# A nanobody against a Roadblock/LAMTOR2 domain

The surface this nanobody covers is a helical face, rich in aromatic side chains, together with a neighbouring loop and strand. It belongs to a Roadblock/LAMTOR2 domain-containing protein from Zoogloeaceae, possibly represented here by just one domain.

Target: MSAQHALQQVLHTPNVLGYVLCGADGQVVARDGRETDALTGVLVHFTRVAGQFGQRFGLDSFHEAQIHGKPLTVLCLPWQGGALGVVLDSRARLAEVALTVRRAMDGE

Starting nanobody: EVQLVESGGGLVQAGGSLRLFCAASGFTFSRYHVAWLRQAPGKRREWVALILDDGLIVYADSVKDRFTISRDNAKNTVSLQMNSLKPEDTAIYFCARSDDDEPGLWGQGTQVTVSS

Modelled complex:
Amino acid sequence: MSAQHALQQVLHTPNVLGYVLCGADGQVVARDGRETDALTGVLVHFTRVAGQFGQRFGLDSFHEAQIHGKPLTVLCLPWQGGALGVVLDSRARLAEVALTVRRAMDGE
Amino acid sequence: EVQLVESGGGLVQAGGSLRLFCAASGFTFSRYHVAWLRQAPGKRREWVALILDDGLIVYADSVKDRFTISRDNAKNTVSLQMNSLKPEDTAIYFCARSDDDEPGLWGQGTQVTVSS
Repeated sequence: MSAQHALQQVLHTPNVLGYVLCGADGQVVARDGRETDALTGVLVHFTRVAGQFGQRFGLDSFHEAQIHGKPLTVLCLPWQGGALGVVLDSRARLAEVALTVRRAMDGE
Repeated sequence: EVQLVESGGGLVQAGGSLRLFCAASGFTFSRYHVAWLRQAPGKRREWVALILDDGLIVYADSVKDRFTISRDNAKNTVSLQMNSLKPEDTAIYFCARSDDDEPGLWGQGTQVTVSS
């Protein structure tokens, strides 16, 4: 599966509004969908700060992170050295979305 | 003198609760990103919870819904409420700060031991 195919599956997951993919340095690589302006700022800020702690304190990358804002929630997952942020509707079931996104990231 | 001091650790039965505190002196927490980190014997140090300088809160998936980080700017402290503790939570817990311009700062840590 190509990365673009996986991102399209993420975008078409129920209650997913949009996504932003950023690299290890916090630069936006790709984005699509709705509500991605707010997500971009939050994801870039979180990714940079998590990088500071990882570098300075010898931490592994995060496995999954949830950022709860009103009215939207952002699910953050590591991807290809950077991070994928997914903006979720308030009705989303976070565990179900995270599983679906991880399956899409793995391909077959 | 700039320093961080962790407290509140101890021995607790599985399913129990503890509250950790991190007190800052020589600086104010309100302008820094602050994290709780932990390290178990023979394991790598790992991220537990993060509160960013703008108030955003992020948890590691292994502690989500069980742990709560909070910041009290008036008391210049950060705390970690730990509920539903599991033996896997046994570790030394460190409070750490970071910003763009300075090397990281952390305390000596506080031991949390969860018995089965």

Every structure and outcome here comes from computer prediction, and none from an assay. Numbering runs sequentially along each chain, without an antibody scheme. All replacements are in the binder, and each mutant is built on and compared with the working design, the best so far.

## 1. Ala35→Ile

Q: Ala35 in CDR1 rests against target Phe53. What does Ala35→Ile do?

A: It is expected to reduce affinity. No reliable pose emerges, perhaps because a branched side chain crowds the aromatic ring.

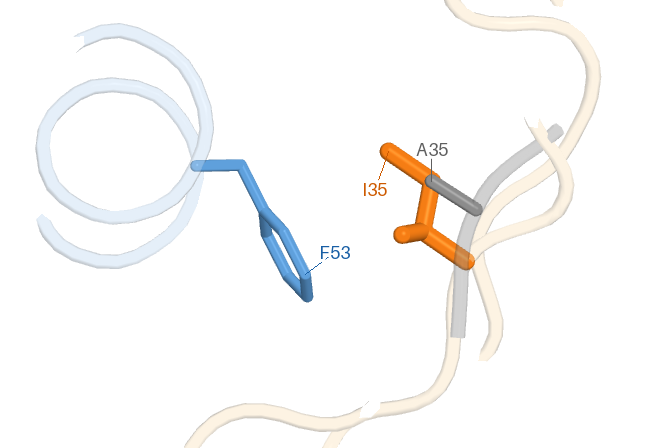
Ala35→Ile beside target Phe53, with the old side chain gray, the new one orange and the target blue. Here and below, any dashes link polar atoms that lie close in one sampled model; the text goes by what most predictions agree on, which may be fewer bonds.

## 2. Ala35→Asn and Ser98→Tyr

Q: Ala35 and CDR3's Ser98 both touch target Phe53, and the serine hydrogen-bonds to target Gln52 and Arg56. What about Ala35→Asn with Ser98→Tyr?

A: The pair is expected to hurt, and the binder's placement becomes uncertain. Either a buried amide or a bulky ring could be responsible.

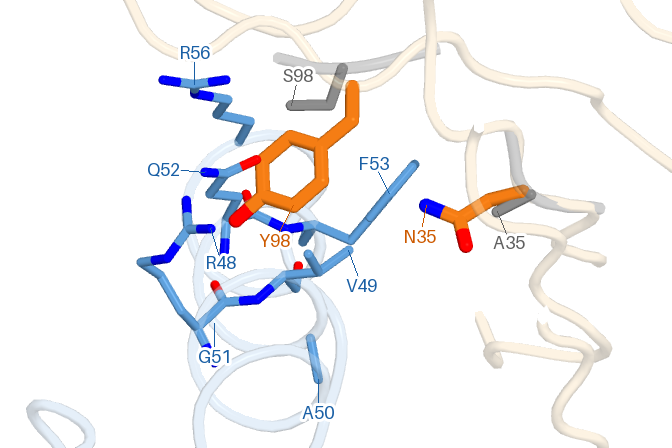
Ser98→Tyr and Ala35→Asn, overlaid on the earlier pose near target Gln52, Phe53 and Arg56.

## 3. His33→Leu and Ala35→Val

Q: In CDR1, His33 lies against target Val49 and Phe53, and Ala35 against the same phenylalanine. How do His33→Leu and Ala35→Val fare?

A: Affinity is expected to fall, with no convincing complex. Hydrophobic side chains may still be the wrong shape for a hydrophobic patch.

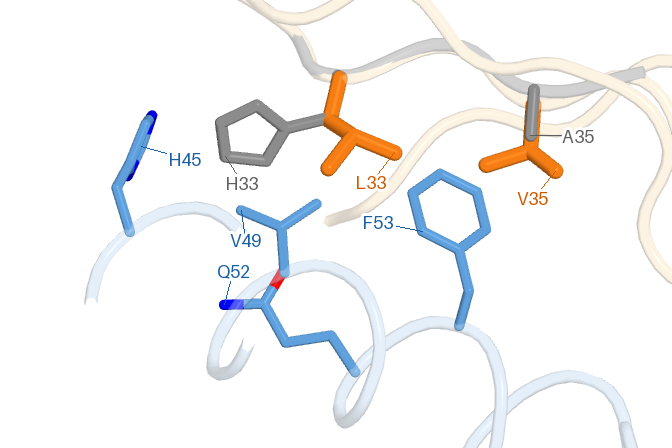
His33→Leu and Ala35→Val, overlaid on the earlier pose near target Val49 and Phe53.

## 4. Leu50→Trp and Gly104→Leu

Q: CDR2's Leu50 meets target Phe46, Val49 and Phe53, while CDR3's Gly104 grazes target Arg56 and Phe57. What follows from Leu50→Trp and Gly104→Leu?

A: Together they are expected to hurt. The pose is unresolved; tryptophan might overfill its site, or CDR3 might need glycine's flexibility.

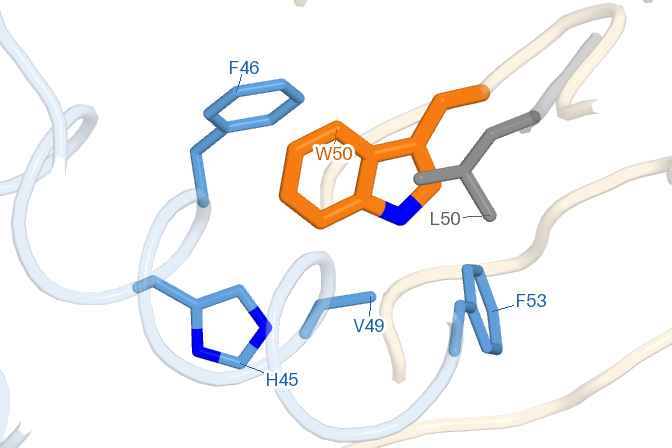
Leu50→Trp among target Phe46, Val49 and Phe53.

## 5. Ala35→Val and Leu56→Ile

Q: Ala35 touches target Phe53, and CDR2's Leu56 touches target Val42 and Ile67. What happens with Ala35→Val and Leu56→Ile?

A: This mutant is expected to reduce affinity and has no dependable pose. Both replacements branch next to the backbone, where room may be scarce.

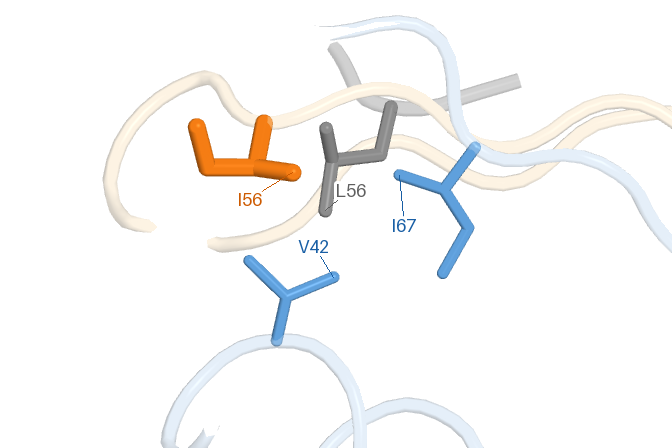
Leu56→Ile beside target Val42 and Ile67.

## 6. Asp53→Asn and Asp100→Leu

Q: CDR2's Asp53 brushes target His45. CDR3's Asp100 forms a salt bridge with target Arg48 and a hydrogen bond with target Gln52. What about Asp53→Asn with Asp100→Leu?

A: They are expected to hurt, leaving the docking uncertain. Leucine can make neither polar contact, a plausible cause, though the asparagine may contribute.

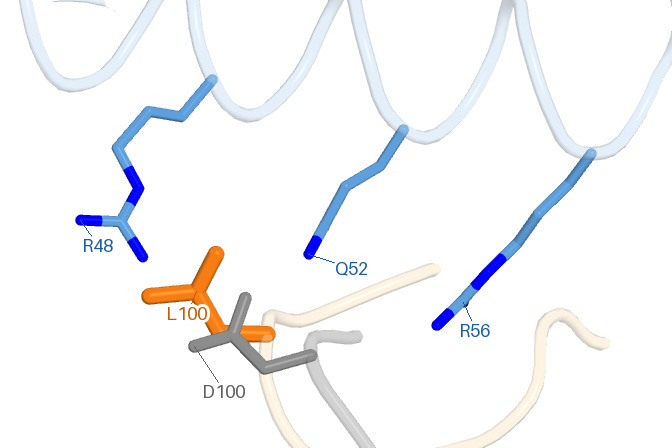
Asp100→Leu near target Arg48, Gln52 and Arg56.

## 7. Leu50→Trp and Ala96→Phe

Q: Leu50 sits against target Phe46, Val49 and Phe53, and CDR3's Ala96 against target Phe57. How do Leu50→Trp and Ala96→Phe fare?

A: Weaker binding is expected, again without a trustworthy pose. Tryptophan at 50 is shared with mutant 4, which makes it a suspect without isolating it.

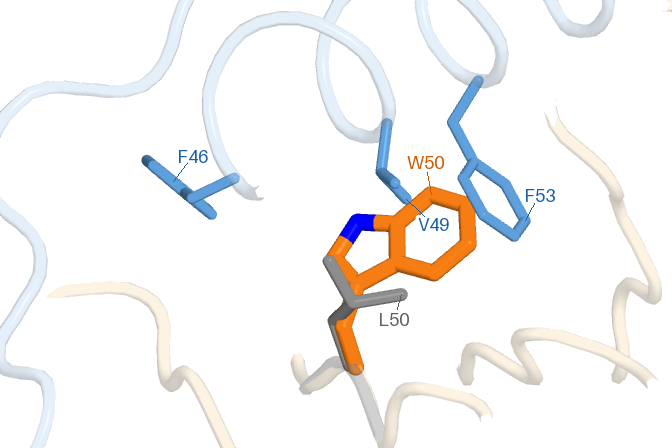
Leu50→Trp, overlaid on the earlier pose near target Phe46, Val49 and Phe53.

## 8. Asp54→Asn and Ile57→Leu

Q: In CDR2, Asp54 just reaches target His45, and Ile57 skims target Gln66 and Ile67. What do Asp54→Asn and Ile57→Leu do?

A: They are expected to enhance affinity, and both enter the working design. Asn54 stays marginal, but Leu57 forms a backbone-to-backbone hydrogen bond with target His68, against which binder Tyr59 now packs. CDR2 may sit better along the target strand, though neither replacement can take sole credit.

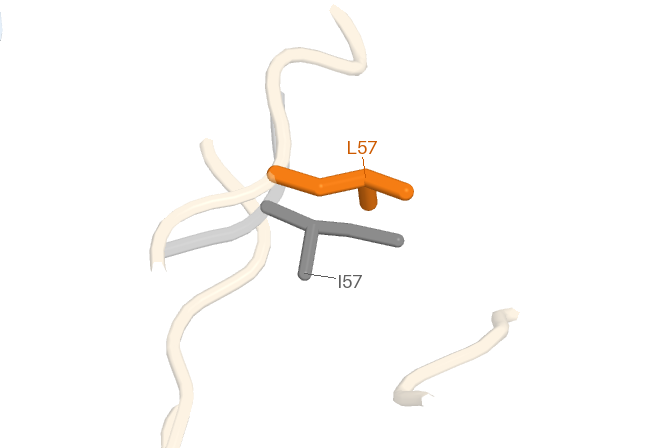
Ile57→Leu, with no target residue near enough to draw.

## 9. Leu52→Glu and Ser98→His

Q: CDR2's Leu52 covers target His45 and Val49, while Ser98 touches target Phe53 and hydrogen-bonds to target Gln52 and Arg56. What about Leu52→Glu with Ser98→His?

A: The combination is expected to hurt badly. No credible pose remains, possibly because a charge lands on a nonpolar patch or histidine crowds the serine's niche.

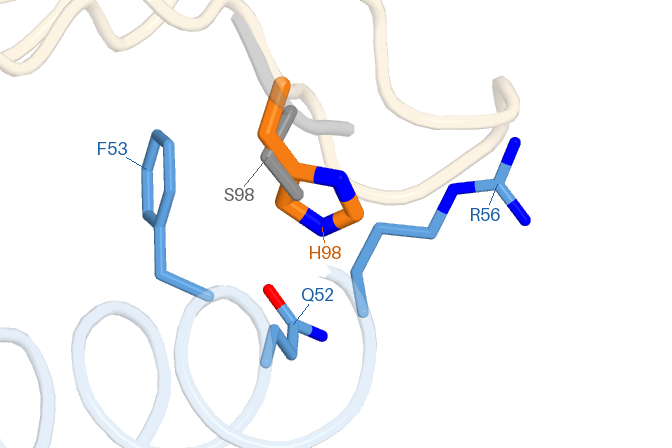
Ser98→His near target Gln52, Phe53 and Arg56.

## 10. Ala35→Tyr and Val58→Thr

Q: Ala35 faces target Phe53, and CDR2's Val58 contacts target Phe46 and Ile67. What follows from Ala35→Tyr and Val58→Thr?

A: A large loss of affinity is expected, and the pose is undetermined. Tyrosine may be too big, while threonine brings a hydroxyl into hydrophobic surroundings.

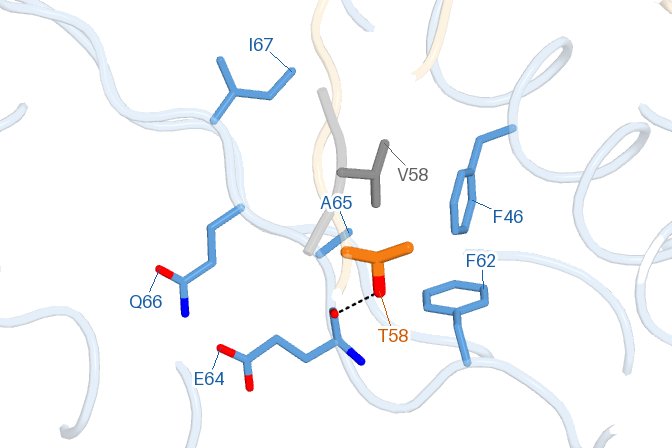
Val58→Thr near target Phe46, Ala65 and Ile67.

## 11. Leu52→Arg and Arg97→Ile

Q: Leu52 lies on target His45 and Val49, and CDR3's Arg97 grazes target Phe53 and Phe57. How do Leu52→Arg and Arg97→Ile fare?

A: They are expected to reduce affinity sharply, with no reliable docking. Both charges have now fared poorly at 52, suggesting a nonpolar preference, although each came with another replacement.

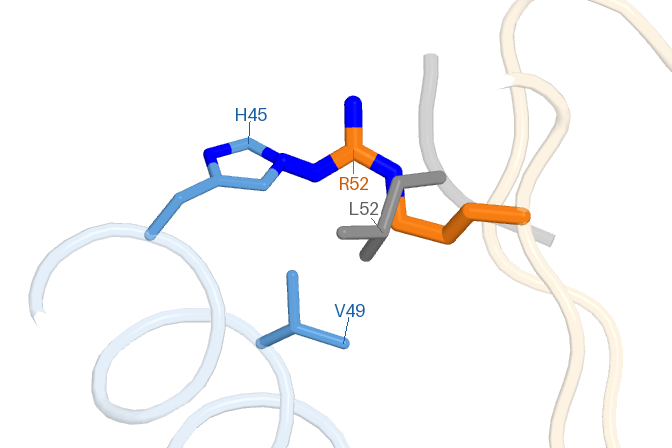
Leu52→Arg beside target His45 and Val49.

## 12. Leu56→Ile and Val58→Leu

Q: Leu56 touches target Val42 and Ile67, and Val58 touches target Phe46 and Ile67. What happens with Leu56→Ile and Val58→Leu?

A: Even these conservative replacements are expected to hurt greatly. The model finds no convincing complex, hinting that shape matters here as well as hydrophobicity.

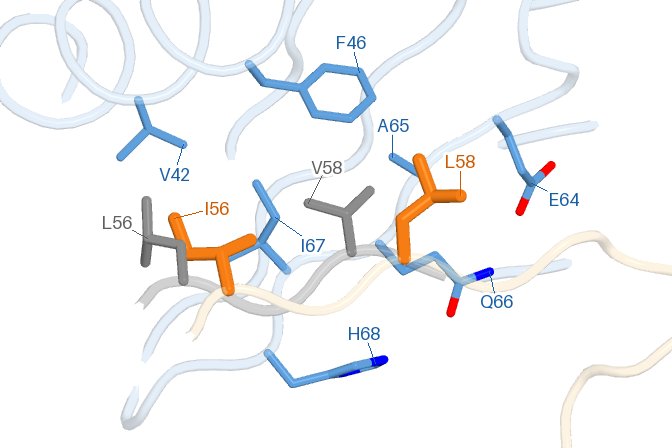
Val58→Leu and Leu56→Ile near target Val42, Phe46 and Ile67.

## 13. Leu50→Phe and Arg97→Ser

Q: Leu50 contacts target Phe46, Val49 and Phe53, while Arg97 only brushes target Phe53 and Phe57. What do Leu50→Phe and Arg97→Ser do?

A: Affinity is expected to stay about level, so the working design stands. Phe50 keeps the same partners and Ser97 remains peripheral, suggesting that phenylalanine fits without a clear advantage.

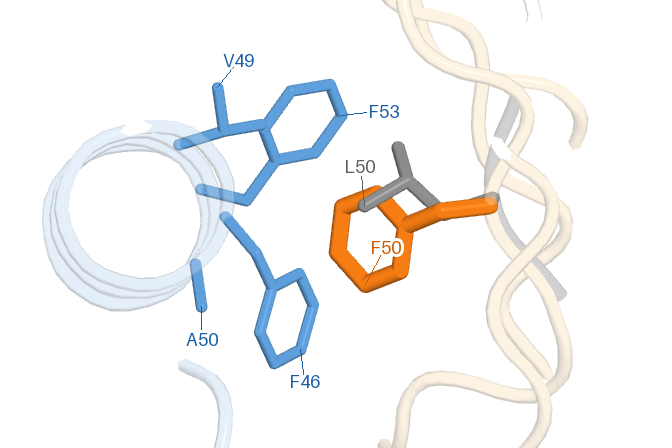
Leu50→Phe among target Phe46, Val49 and Phe53.

## 14. Leu50→Phe and Leu105→Phe

Q: Leu50 has those same partners, and CDR3's Leu105 skims target Phe57. What about Leu50→Phe with Leu105→Phe?

A: This pairing is expected to hurt severely and yields no dependable pose. Since mutant 13 tolerates Phe50, suspicion falls on Phe105 or the combination, though Leu105's slight contact does not explain why.

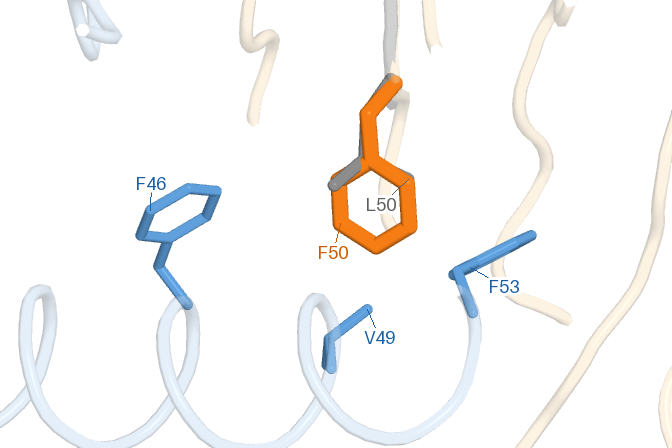
Leu50→Phe, overlaid on the earlier pose near target Phe46, Val49 and Phe53.

## 15. Tyr59→Ser and Ala96→Tyr

Q: CDR2's Tyr59 shares a backbone hydrogen bond with target Gln66 and leans on target His68; Ala96 touches target Phe57. What follows from Tyr59→Ser and Ala96→Tyr?

A: The pair is expected to help, and both are carried forward. The pose shifts: Ser59 pairs with the backbone of target His63 and Glu64, and Tyr96 contacts target Phe53 and Phe57. Binder Leu52 and Leu56 gain target Phe46, and Leu56 also reaches target Ala65.

In the framework, Leu37 leaves target Leu59, Arg44 loses its salt bridge to target Asp60, and Arg45 loses its hydrogen bond to the target Phe57 backbone. New strand pairing and aromatic packing probably outweigh these losses, but the two replacements cannot be separated.

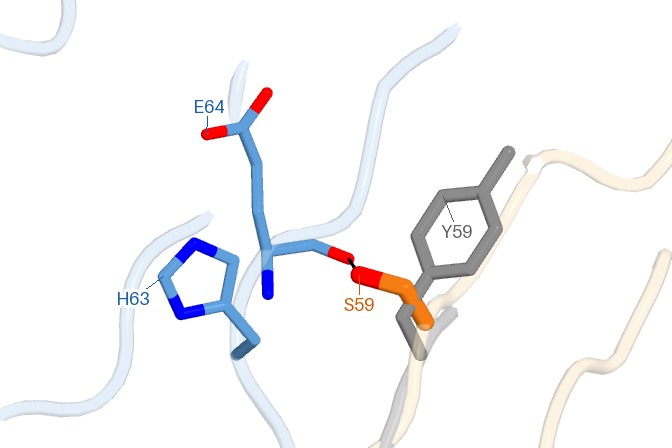
Tyr59→Ser beside target His63 and Glu64, with the old binder overlaid on the new pose.

## 16. Gly55→Asp

Q: CDR2's Gly55 lies at the fringe of target Gln66 and Ile67. What does Gly55→Asp do?

A: It is expected to enhance affinity and joins the working design. Asp55 makes little contact itself, but binder Asp100 regains its salt bridge with target Arg48. The effect seems indirect, perhaps through a steadier CDR2 turn.

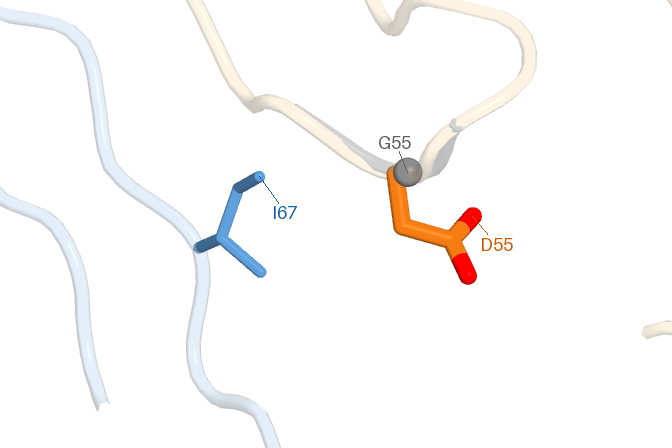
Gly55→Asp near target Ile67.

## 17. Asp55→Thr

Q: Asp55 likewise only grazes target Gln66 and Ile67. What does Asp55→Thr do?

A: It is expected to hurt greatly, leaving no reliable pose. Contacts do not explain this, but glycine and aspartate can adopt turn conformations that branched threonine resists.

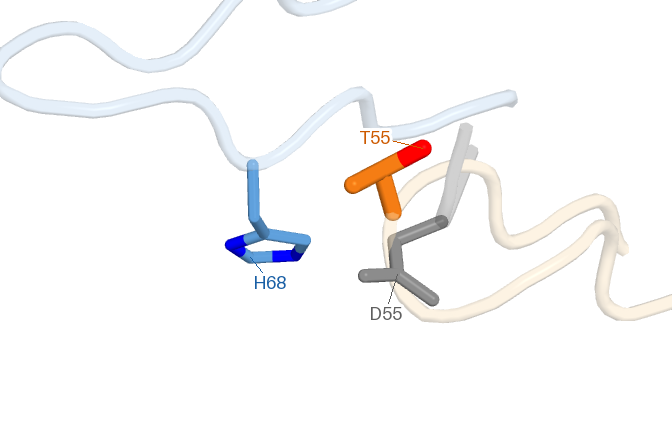
Asp55→Thr near target His68.

## What this target wants

The best design is mutant 16, carrying Asp54→Asn, Gly55→Asp, Ile57→Leu, Tyr59→Ser and Ala96→Tyr. It is expected to bind far better than the starting nanobody, although its modelled interface is only moderately confident.

Final nanobody: EVQLVESGGGLVQAGGSLRLFCAASGFTFSRYHVAWLRQAPGKRREWVALILDNDLLVSADSVKDRFTISRDNAKNTVSLQMNSLKPEDTAIYFCYRSDDDEPGLWGQGTQVTVSS

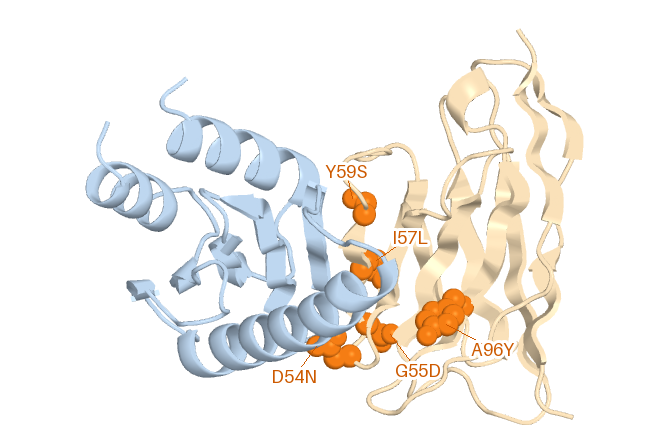
The final complex, with the target pale blue, the binder pale orange and the changed side chains as orange spheres.

The predictions favor hydrophobic cover for target Phe46, Val49, Phe53 and Phe57. Binder Leu50, Leu52, Leu56 and Val58 supply the aliphatic part, with phenylalanine tolerated at 50. His33, Tyr96 and Trp106 add rings, while Ala35 and Ser98 stay small beside target Phe53. Framework Leu37 meets target Phe57, and Trp47 covers target Leu59 and Phe62.

Around this core, the models favor backbone pairing from binder Leu57 and Ser59 to target His63, Glu64 and Gln66, with aspartate in the turn at 55. Binder Asp100 and Glu102 form salt bridges with target Arg48 and Arg56, respectively, and Asp53 hydrogen-bonds to target His45.

The clearest things to avoid in the binder are isoleucine at 35 and threonine at 55, each tried alone. Paired replacements also argue, less firmly, against other enlargements at 35, tryptophan at 50, charge at 52, reshaping 56 or 58, rings at 98, removing the acid at 100 and phenylalanine at 105.